Designing a minibinder against Lsr2

How can a helical binder grip an extended chain that mixes greasy side chains, exposed backbone and acidic residues? That is the problem posed by this site near the N-terminus of the nucleoid-associated protein Lsr2.

Target sequence: MAQKVKIILVDDLDGGSADETVRFGLDGVSYEIDLSSDNAAALRSAVERFVSHARKTSSGRATRTKISSGRNQDSAQIRQWARDNGYAVNSRGRIQAEIQEAYQKANS

Starting binder: SEYEREVREQAEEIASRYIARARHFVRHRRRMGESRRATRRAARERAERMLRGIREQAIEQGIYDLADAFEEIYRARLEELLAQ

The two are predicted to dock like this:
Amino acid sequence: MAQKVKIILVDDLDGGSADETVRFGLDGVSYEIDLSSDNAAALRSAVERFVSHARKTSSGRATRTKISSGRNQDSAQIRQWARDNGYAVNSRGRIQAEIQEAYQKANS
Amino acid sequence: SEYEREVREQAEEIASRYIARARHFVRHRRRMGESRRATRRAARERAERMLRGIREQAIEQGIYDLADAFEEIYRARLEELLAQ
Repeated sequence: MAQKVKIILVDDLDGGSADETVRFGLDGVSYEIDLSSDNAAALRSAVERFVSHARKTSSGRATRTKISSGRNQDSAQIRQWARDNGYAVNSRGRIQAEIQEAYQKANS
Repeated sequence: SEYEREVREQAEEIASRYIARARHFVRHRRRMGESRRATRRAARERAERMLRGIREQAIEQGIYDLADAFEEIYRARLEELLAQ
């Protein structure tokens, strides 16, 4: 049995070691770039002045994804969020509508 | 051997990832108006930095066969890309 190869992750700018992947968007196009911690900080710093003057869009872009597949993942995330935010939830069973609504408002 | 097949397959998978990044780099610079010659030079310089980084990580992990296979495949595909 051949050995499994470890993951190789290099900084996309300079070929050094990458520590994280940064996602960003521009004009509706999404990008990912693998960066060292220093280069990731440089990227975030380079855009900071524009972010501080920008208007954060209220995302009416609720992604209208396939509802059946997304709902299973959402239940676990909603329960965890609800516990973190002080709601009383059971570990199993249906999530109350008030909690689902609060989750959607907080994460929209 | 099965080992050699798996090493080659993994090298090809990694090379496909980095060729896709090189293709995007080339297309972006050409879209921004850079000449074909300048873009090829920049793409080769970038590729050497990526090759060095990938080789160093493979050597750190003791996987010399992967580093060799990756470099062979990546260089060949890069030249095919730049010839277009």

All structures and outcomes here come from model predictions, and none from experiment. Each design is compared with the template, the best binder so far, which stays in place unless replaced. Residues belong to the binder unless marked as the target's.

1. Y3, in helix 1, rests on target A2, while I14 grazes target I8. What do Y3D and I14L do? Prediction: affinity is expected to stay about the same. D3 only brushes target M1, L14 finds no steady partner, and Y18 leaves target V10. The original side chains seem dispensable here.

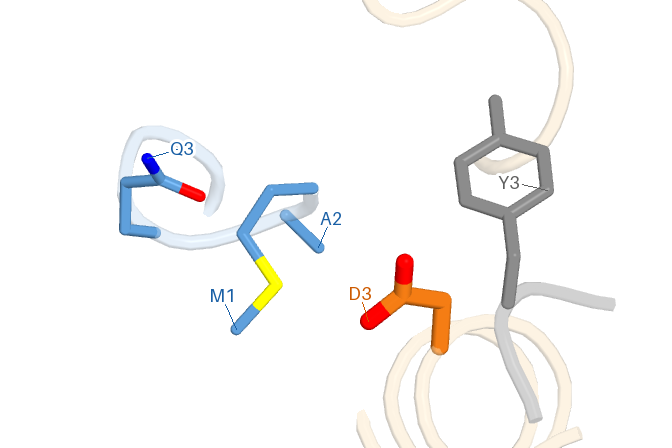
Y3D near target M1, A2 and Q3, with the old side chain gray, the new one orange and target residues blue. The close-ups each come from a single predicted structure, whose polar contacts are dashed; the text follows the consensus of the predictions, so the two can differ.

2. In helix 2, G53 skims target V10 and G15, and Q61 lies against target K6. What if G53A and Q61Y join Y3L, at the target A2 contact? Prediction: the trio is expected to reduce affinity sharply. No reliable binding arrangement emerges, so contacts cannot identify the cause.

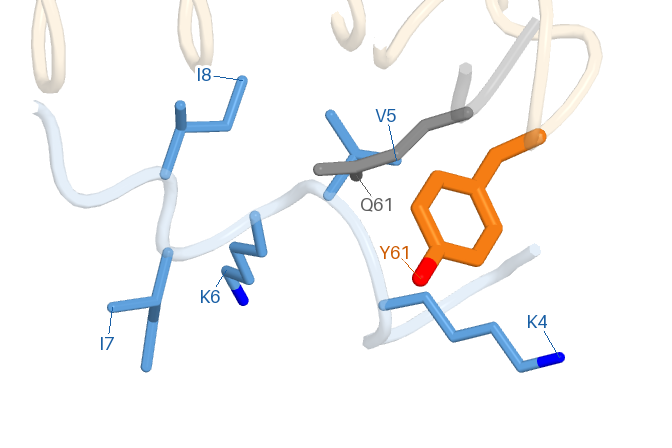
Q61Y beside target V5, K6 and I8.

3. R17 hydrogen-bonds to the backbone of target I8, H28 has no steady contact, and M50 touches target D12. How do R17Y, H28F and M50I fare? Prediction: they are expected to enhance affinity, and this design becomes the template. Y17 meets target L9 and hydrogen-bonds to target D34, I50 touches target V10, and F28 stays unengaged. Pairing nonpolar surfaces while satisfying an acid may help, though no substitution is isolated.

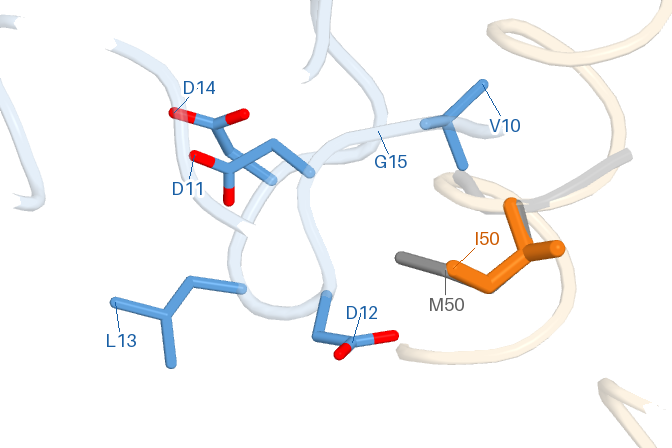
M50I beside target V10 and D12.

4. A58, in helix 2, hardly reaches target I8, and F70, in helix 3, has no steady target contact. Do A58L and F70V matter? Prediction: the complex is predicted to be about equally stable. L58 settles against target I8, but Y17 and Y18 leave target L9, and H24 leaves target Y31. Gains and losses may cancel.

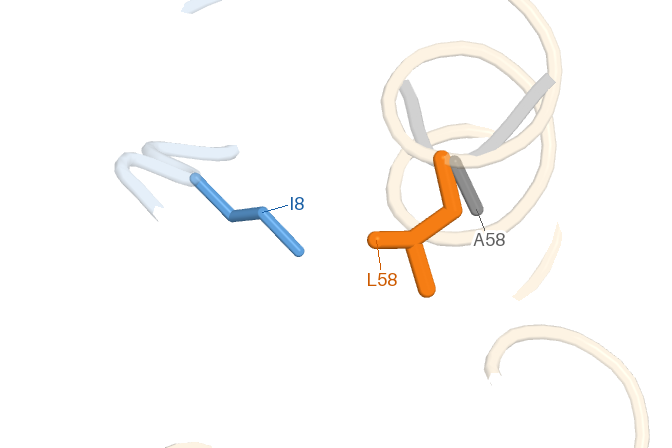
A58L beside target I8, with the old binder laid onto the new pose.

5. R21, in helix 1, forms salt bridges with target D12 and D34. E6 has no steady partner, and E13 grazes target V5. What follows from E6A, E13V and R21H? Prediction: a large destabilization of the complex is predicted. A6 and V13 are unengaged, and H21 manages only a hydrogen bond to target D12. Shorter and mostly neutral, histidine probably cannot replace arginine between these acids.

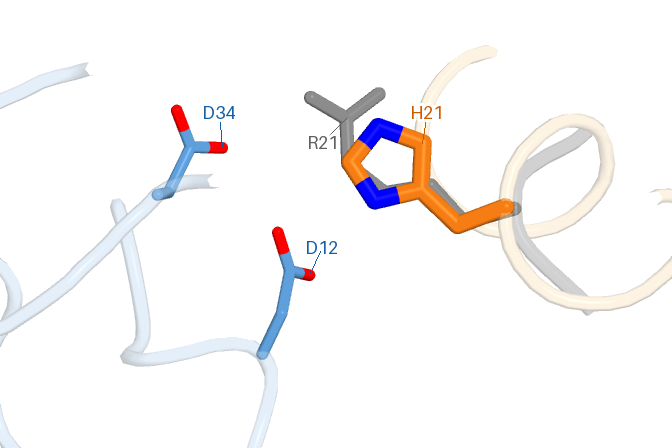
R21H with target D12 and D34.

6. I63, in a loop, brushes target I8, while F70 remains unengaged. What about I63A with F70V? Prediction: the pair is predicted to stabilize the complex, giving a new template. A63 grazes target V5, Q57 regains a backbone hydrogen bond to target L9, and I50 moves from target V10 to D12. Since F70V brings no net gain alongside A58L, the smaller loop residue may be what helps, although the contacts explain little.

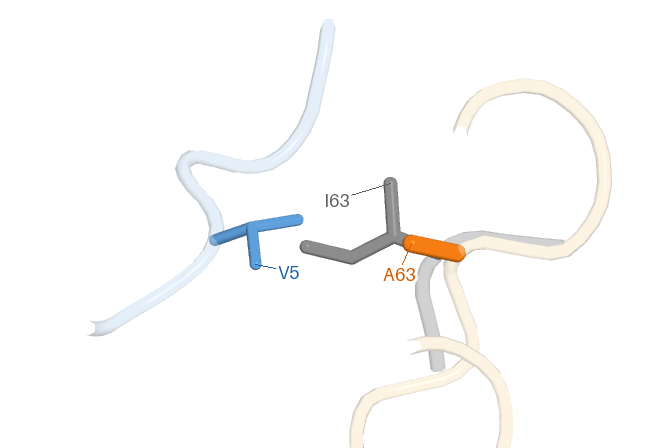
I63A near target V5, with the old binder laid onto the new pose.

7. I54, in helix 2, covers target I8. E13 skims target A88, V89 and N90, and R46 skims target D12. How does the binder respond to E13A, R46I and I54R? Prediction: expected affinity is greatly reduced, and the binder has no dependable placement. Putting a charge against the nonpolar target I8 is a plausible cause.

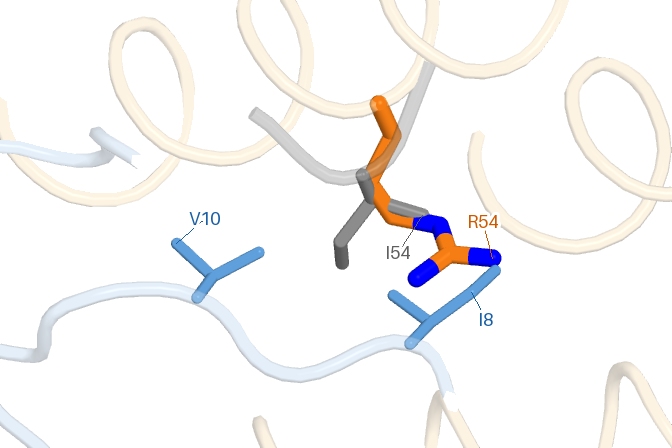
I54R near target I8 and V10, with the variant laid onto the template's pose.

8. R21 bridges target D12 and D34, R46 grazes target D12, and A58 grazes target I8. What comes of R21Y, R46Q and A58Y? Prediction: these are predicted to destabilize the complex severely, leaving its geometry uncertain. Removing positive charge near the acids could be responsible, as could crowding at position 58.

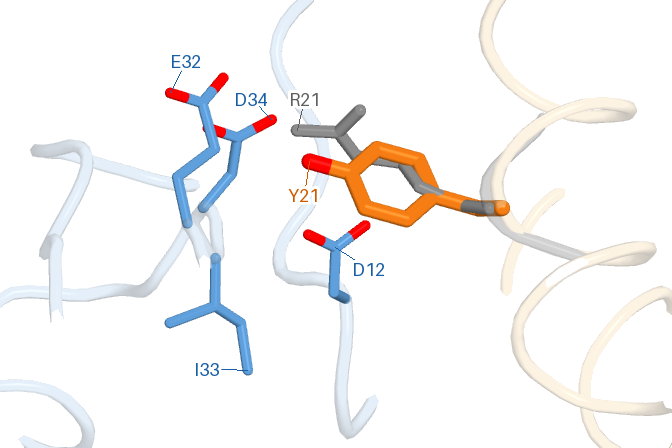
R21Y near target D12, E32 and D34, with the variant laid onto the template's pose.

9. A58 still hardly reaches target I8. In helix 3, L66 touches target V5 and A69 has no steady contact. What do A58L, L66V and A69K bring? Prediction: enhanced affinity is expected, and the template takes up all three. L58 spans target V5 and I8, V66 stays on target V5, and K69 is unengaged. E6 and Q10 gain backbone hydrogen bonds to target A2 and Q3, respectively. Smaller neighbors at 63 and 66 may now let leucine fit better than in design 4.

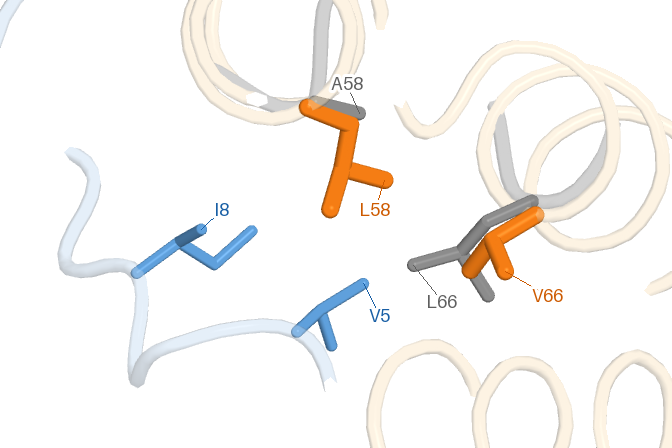
A58L and L66V with target V5 and I8.

10. E2 brushes target M1, and R21 pairs with target D12, E32 and D34. Q57 touches target I8 and hydrogen-bonds to the backbone of target L9. Where do E2W, R21N and Q57V lead? Prediction: they are expected to reduce affinity steeply, and no trustworthy pose results. Asparagine cannot form salt bridges and valine's side chain cannot hydrogen-bond, so either could be costly.

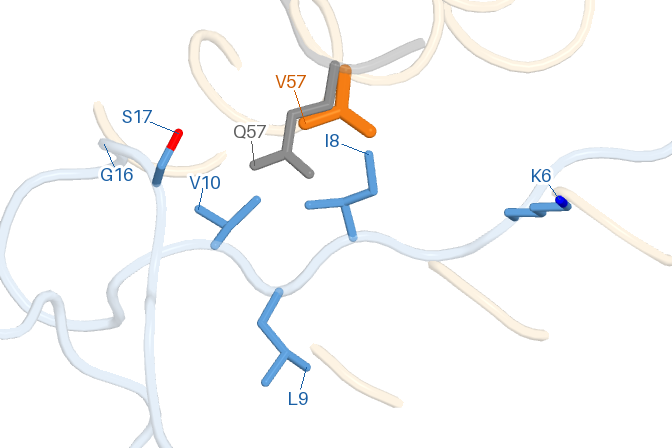
Q57V near target I8, L9 and V10.

11. I14 grazes target V5 and I8, L58 nestles against both, and H24 meets target Y31. What happens with I14K, H24R and L58F? Prediction: the complex is predicted to be strongly destabilized. R24 and F58 keep the old partners, and K14 touches target I8, so lost contacts do not explain it. Charge or extra bulk may suit this nonpolar patch poorly.

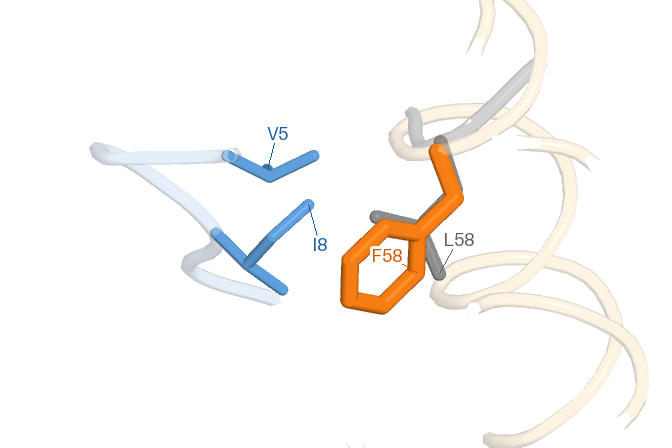
L58F with target V5 and I8.

12. Y3 rests on target A2, R49 on target D14, and L58 on target V5 and I8. What is the effect of Y3R, R49K and L58M? Prediction: affinity is expected to be reduced. K49 keeps its partner, but R3 disengages and M58 shifts to target L9. Backbone hydrogen bonds from E6 to target A2 and Q10 to target V5 vanish, suggesting a looser hold on the N-terminus.

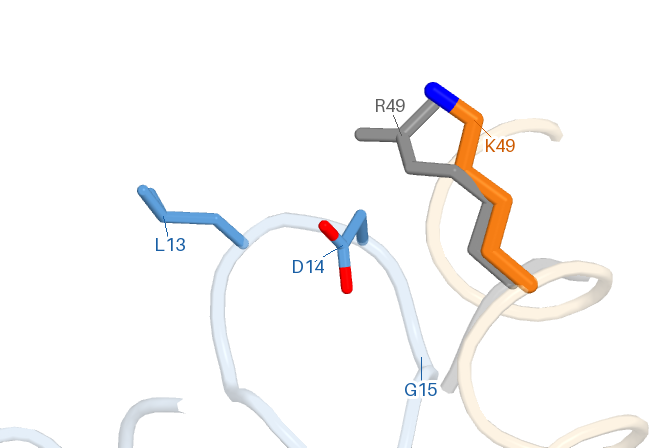
R49K beside target L13, D14 and G15.

13. E6 contacts target M1 and A2, and L58 covers target V5 and I8. Q61 touches target V5 and K6 and makes backbone hydrogen bonds with target Q3 and K6. How do E6N, L58M and Q61E compare? Prediction: substantial destabilization is predicted for this complex. E61 forms a salt bridge with target K6, but N6 disengages and M58 retains only target V5. The charge pair apparently cannot repay the lost hydrogen bonds and packing.

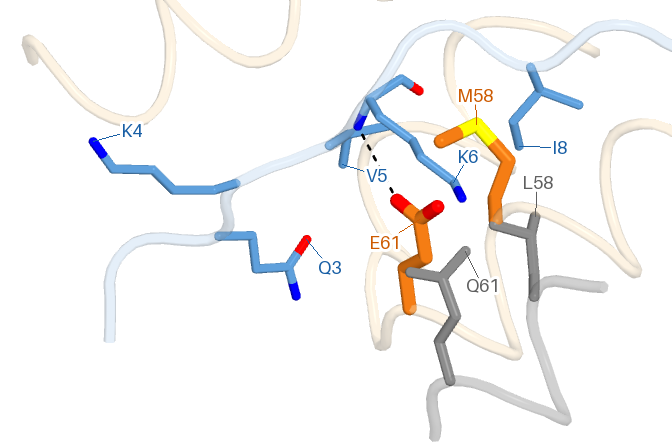
Q61E and L58M with target Q3, V5, K6 and I8.

14. Q10, in helix 1, hydrogen-bonds to the backbone of target Q3 and V5, while R46 grazes target D12. What do Q10M and R46L change? Prediction: the pair is expected to reduce affinity greatly. M10 touches target V5 without those bonds, and L46 only skims target D12 and L13. Exposed backbone probably needs the amide that methionine lacks.

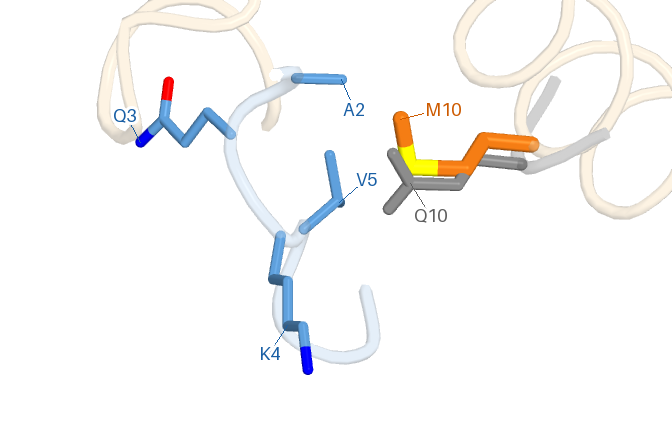
Q10M beside target Q3 and V5.

15. V7 brushes target A2, R49 touches target D14, and Q61 holds target Q3, V5 and K6. What results from V7W, R49T and Q61F? Prediction: this set is predicted to destabilize the complex. W7 is unengaged, T49 keeps its partner, and F61 moves to target I7. Backbone bonds from E6 to target A2 and Q10 to target Q3 also disappear, so Q61 may help align this segment.

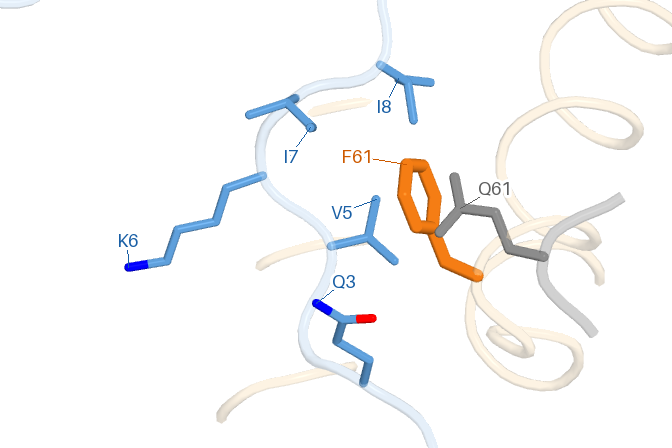
Q61F near target V5, K6 and I7.

16. E6 touches target M1 and hydrogen-bonds to the backbone of target A2. R46 grazes target D12, and R49 meets target D14. What about E6G, R46Q and R49K? Prediction: reduced affinity is expected. Q46 gains backbone hydrogen bonds to target D12 and L13, and K49 keeps its partner, but G6 merely brushes target A2. Glycine gives up a side-chain contact and may also loosen helix 1.

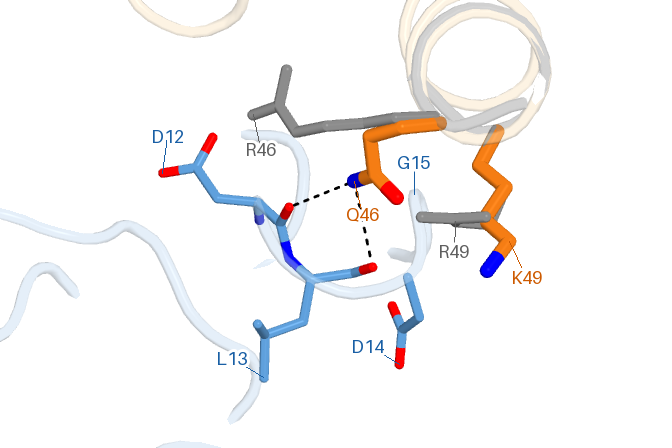
R49K and R46Q with target D12, L13 and D14.

17. Q10 bonds to the backbone of target Q3 and V5, Q57 to that of target L9, and R49 touches target D14. How do Q10G, R49N and Q57W play out? Prediction: they are predicted to destabilize the complex heavily. The binder shifts, with W57 across target V5, K6 and I8, N49 bonded to the backbone of target D14, and G10 scarcely engaged. The new contacts seem a poor substitute for the glutamines' hydrogen bonds.

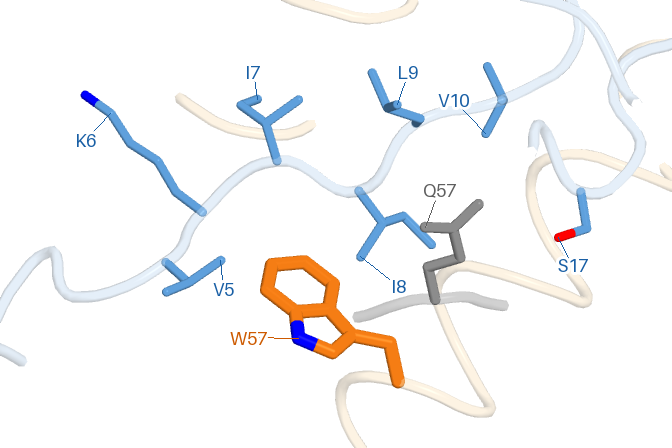
Q57W with target V5, K6, I8 and L9.

18. Y17 hydrogen-bonds to target D34, L58 covers target V5 and I8, and V66 touches target V5. What do Y17F, L58K and V66S produce? Prediction: a large reduction in affinity is expected. In a shifted pose, F17 lies on target I7 and L9, K58 disengages, and S66 bonds to the backbone of target Q3. R21 loses its salt bridge to target D12. Removing both the tyrosine hydroxyl and nonpolar cover probably unseats the binder.

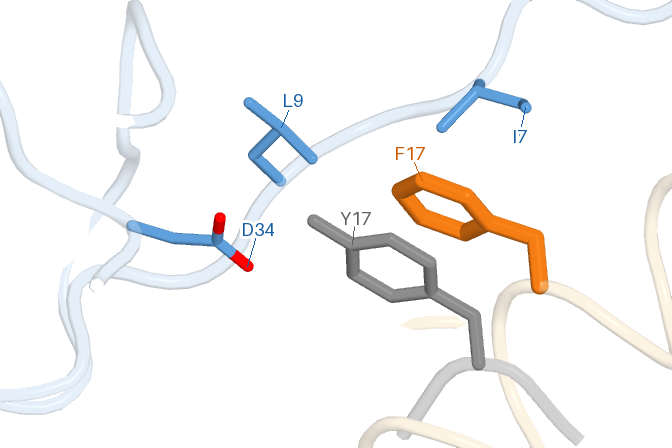
Y17F with target I7, L9 and D34.

19. E6 bonds to the backbone of target A2, and Q10 to that of target Q3 and V5. How do E6D and Q10R fare? Prediction: the complex is predicted to be destabilized. D6 touches target A2 and R10 touches target V5, but neither keeps those hydrogen bonds. Reach and geometry appear to matter beyond polarity alone.

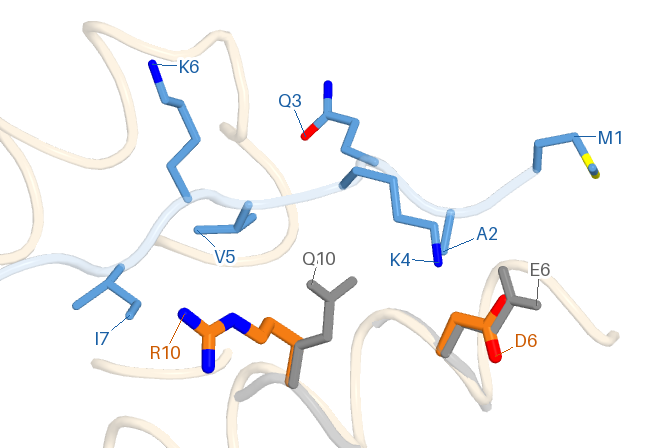
Q10R and E6D with target A2, Q3 and V5.

Design 9 is the best overall, carrying R17Y, H28F, M50I, A58L, I63A, L66V, A69K and F70V. It is expected to enhance affinity greatly over the start, and its interface is predicted with confidence.

Final binder: SEYEREVREQAEEIASYYIARARHFVRFRRRMGESRRATRRAARERAERILRGIREQLIEQGAYDVADKVEEIYRARLEELLAQ

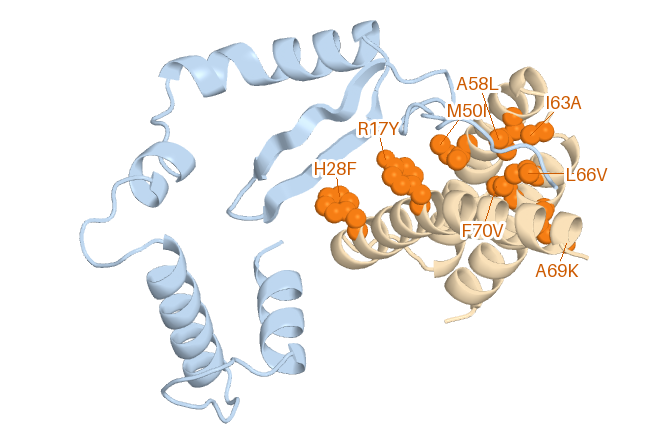
The final complex, with the target pale blue, the binder pale orange and side chains that differ from the start as orange spheres.

So what does this target want? The predictions favor aliphatic side chains over target V5 and I8, supplied by I54, L58 and V66, with a small residue at 63 and Y18 covering target I8 and V10. They favor hydrogen bonds to the target's exposed backbone from E6, Q10, Q57 and Q61. At target D12, E32 and D34 they favor arginine at 21, supported by the Y17 hydroxyl. Because substitutions come in groups, each assignment is an inference. On that basis, the predictions favor avoiding charge on the nonpolar patch, aromatic bulk at 58, loss of the positive charge at 21, and replacement of the backbone-binding glutamines.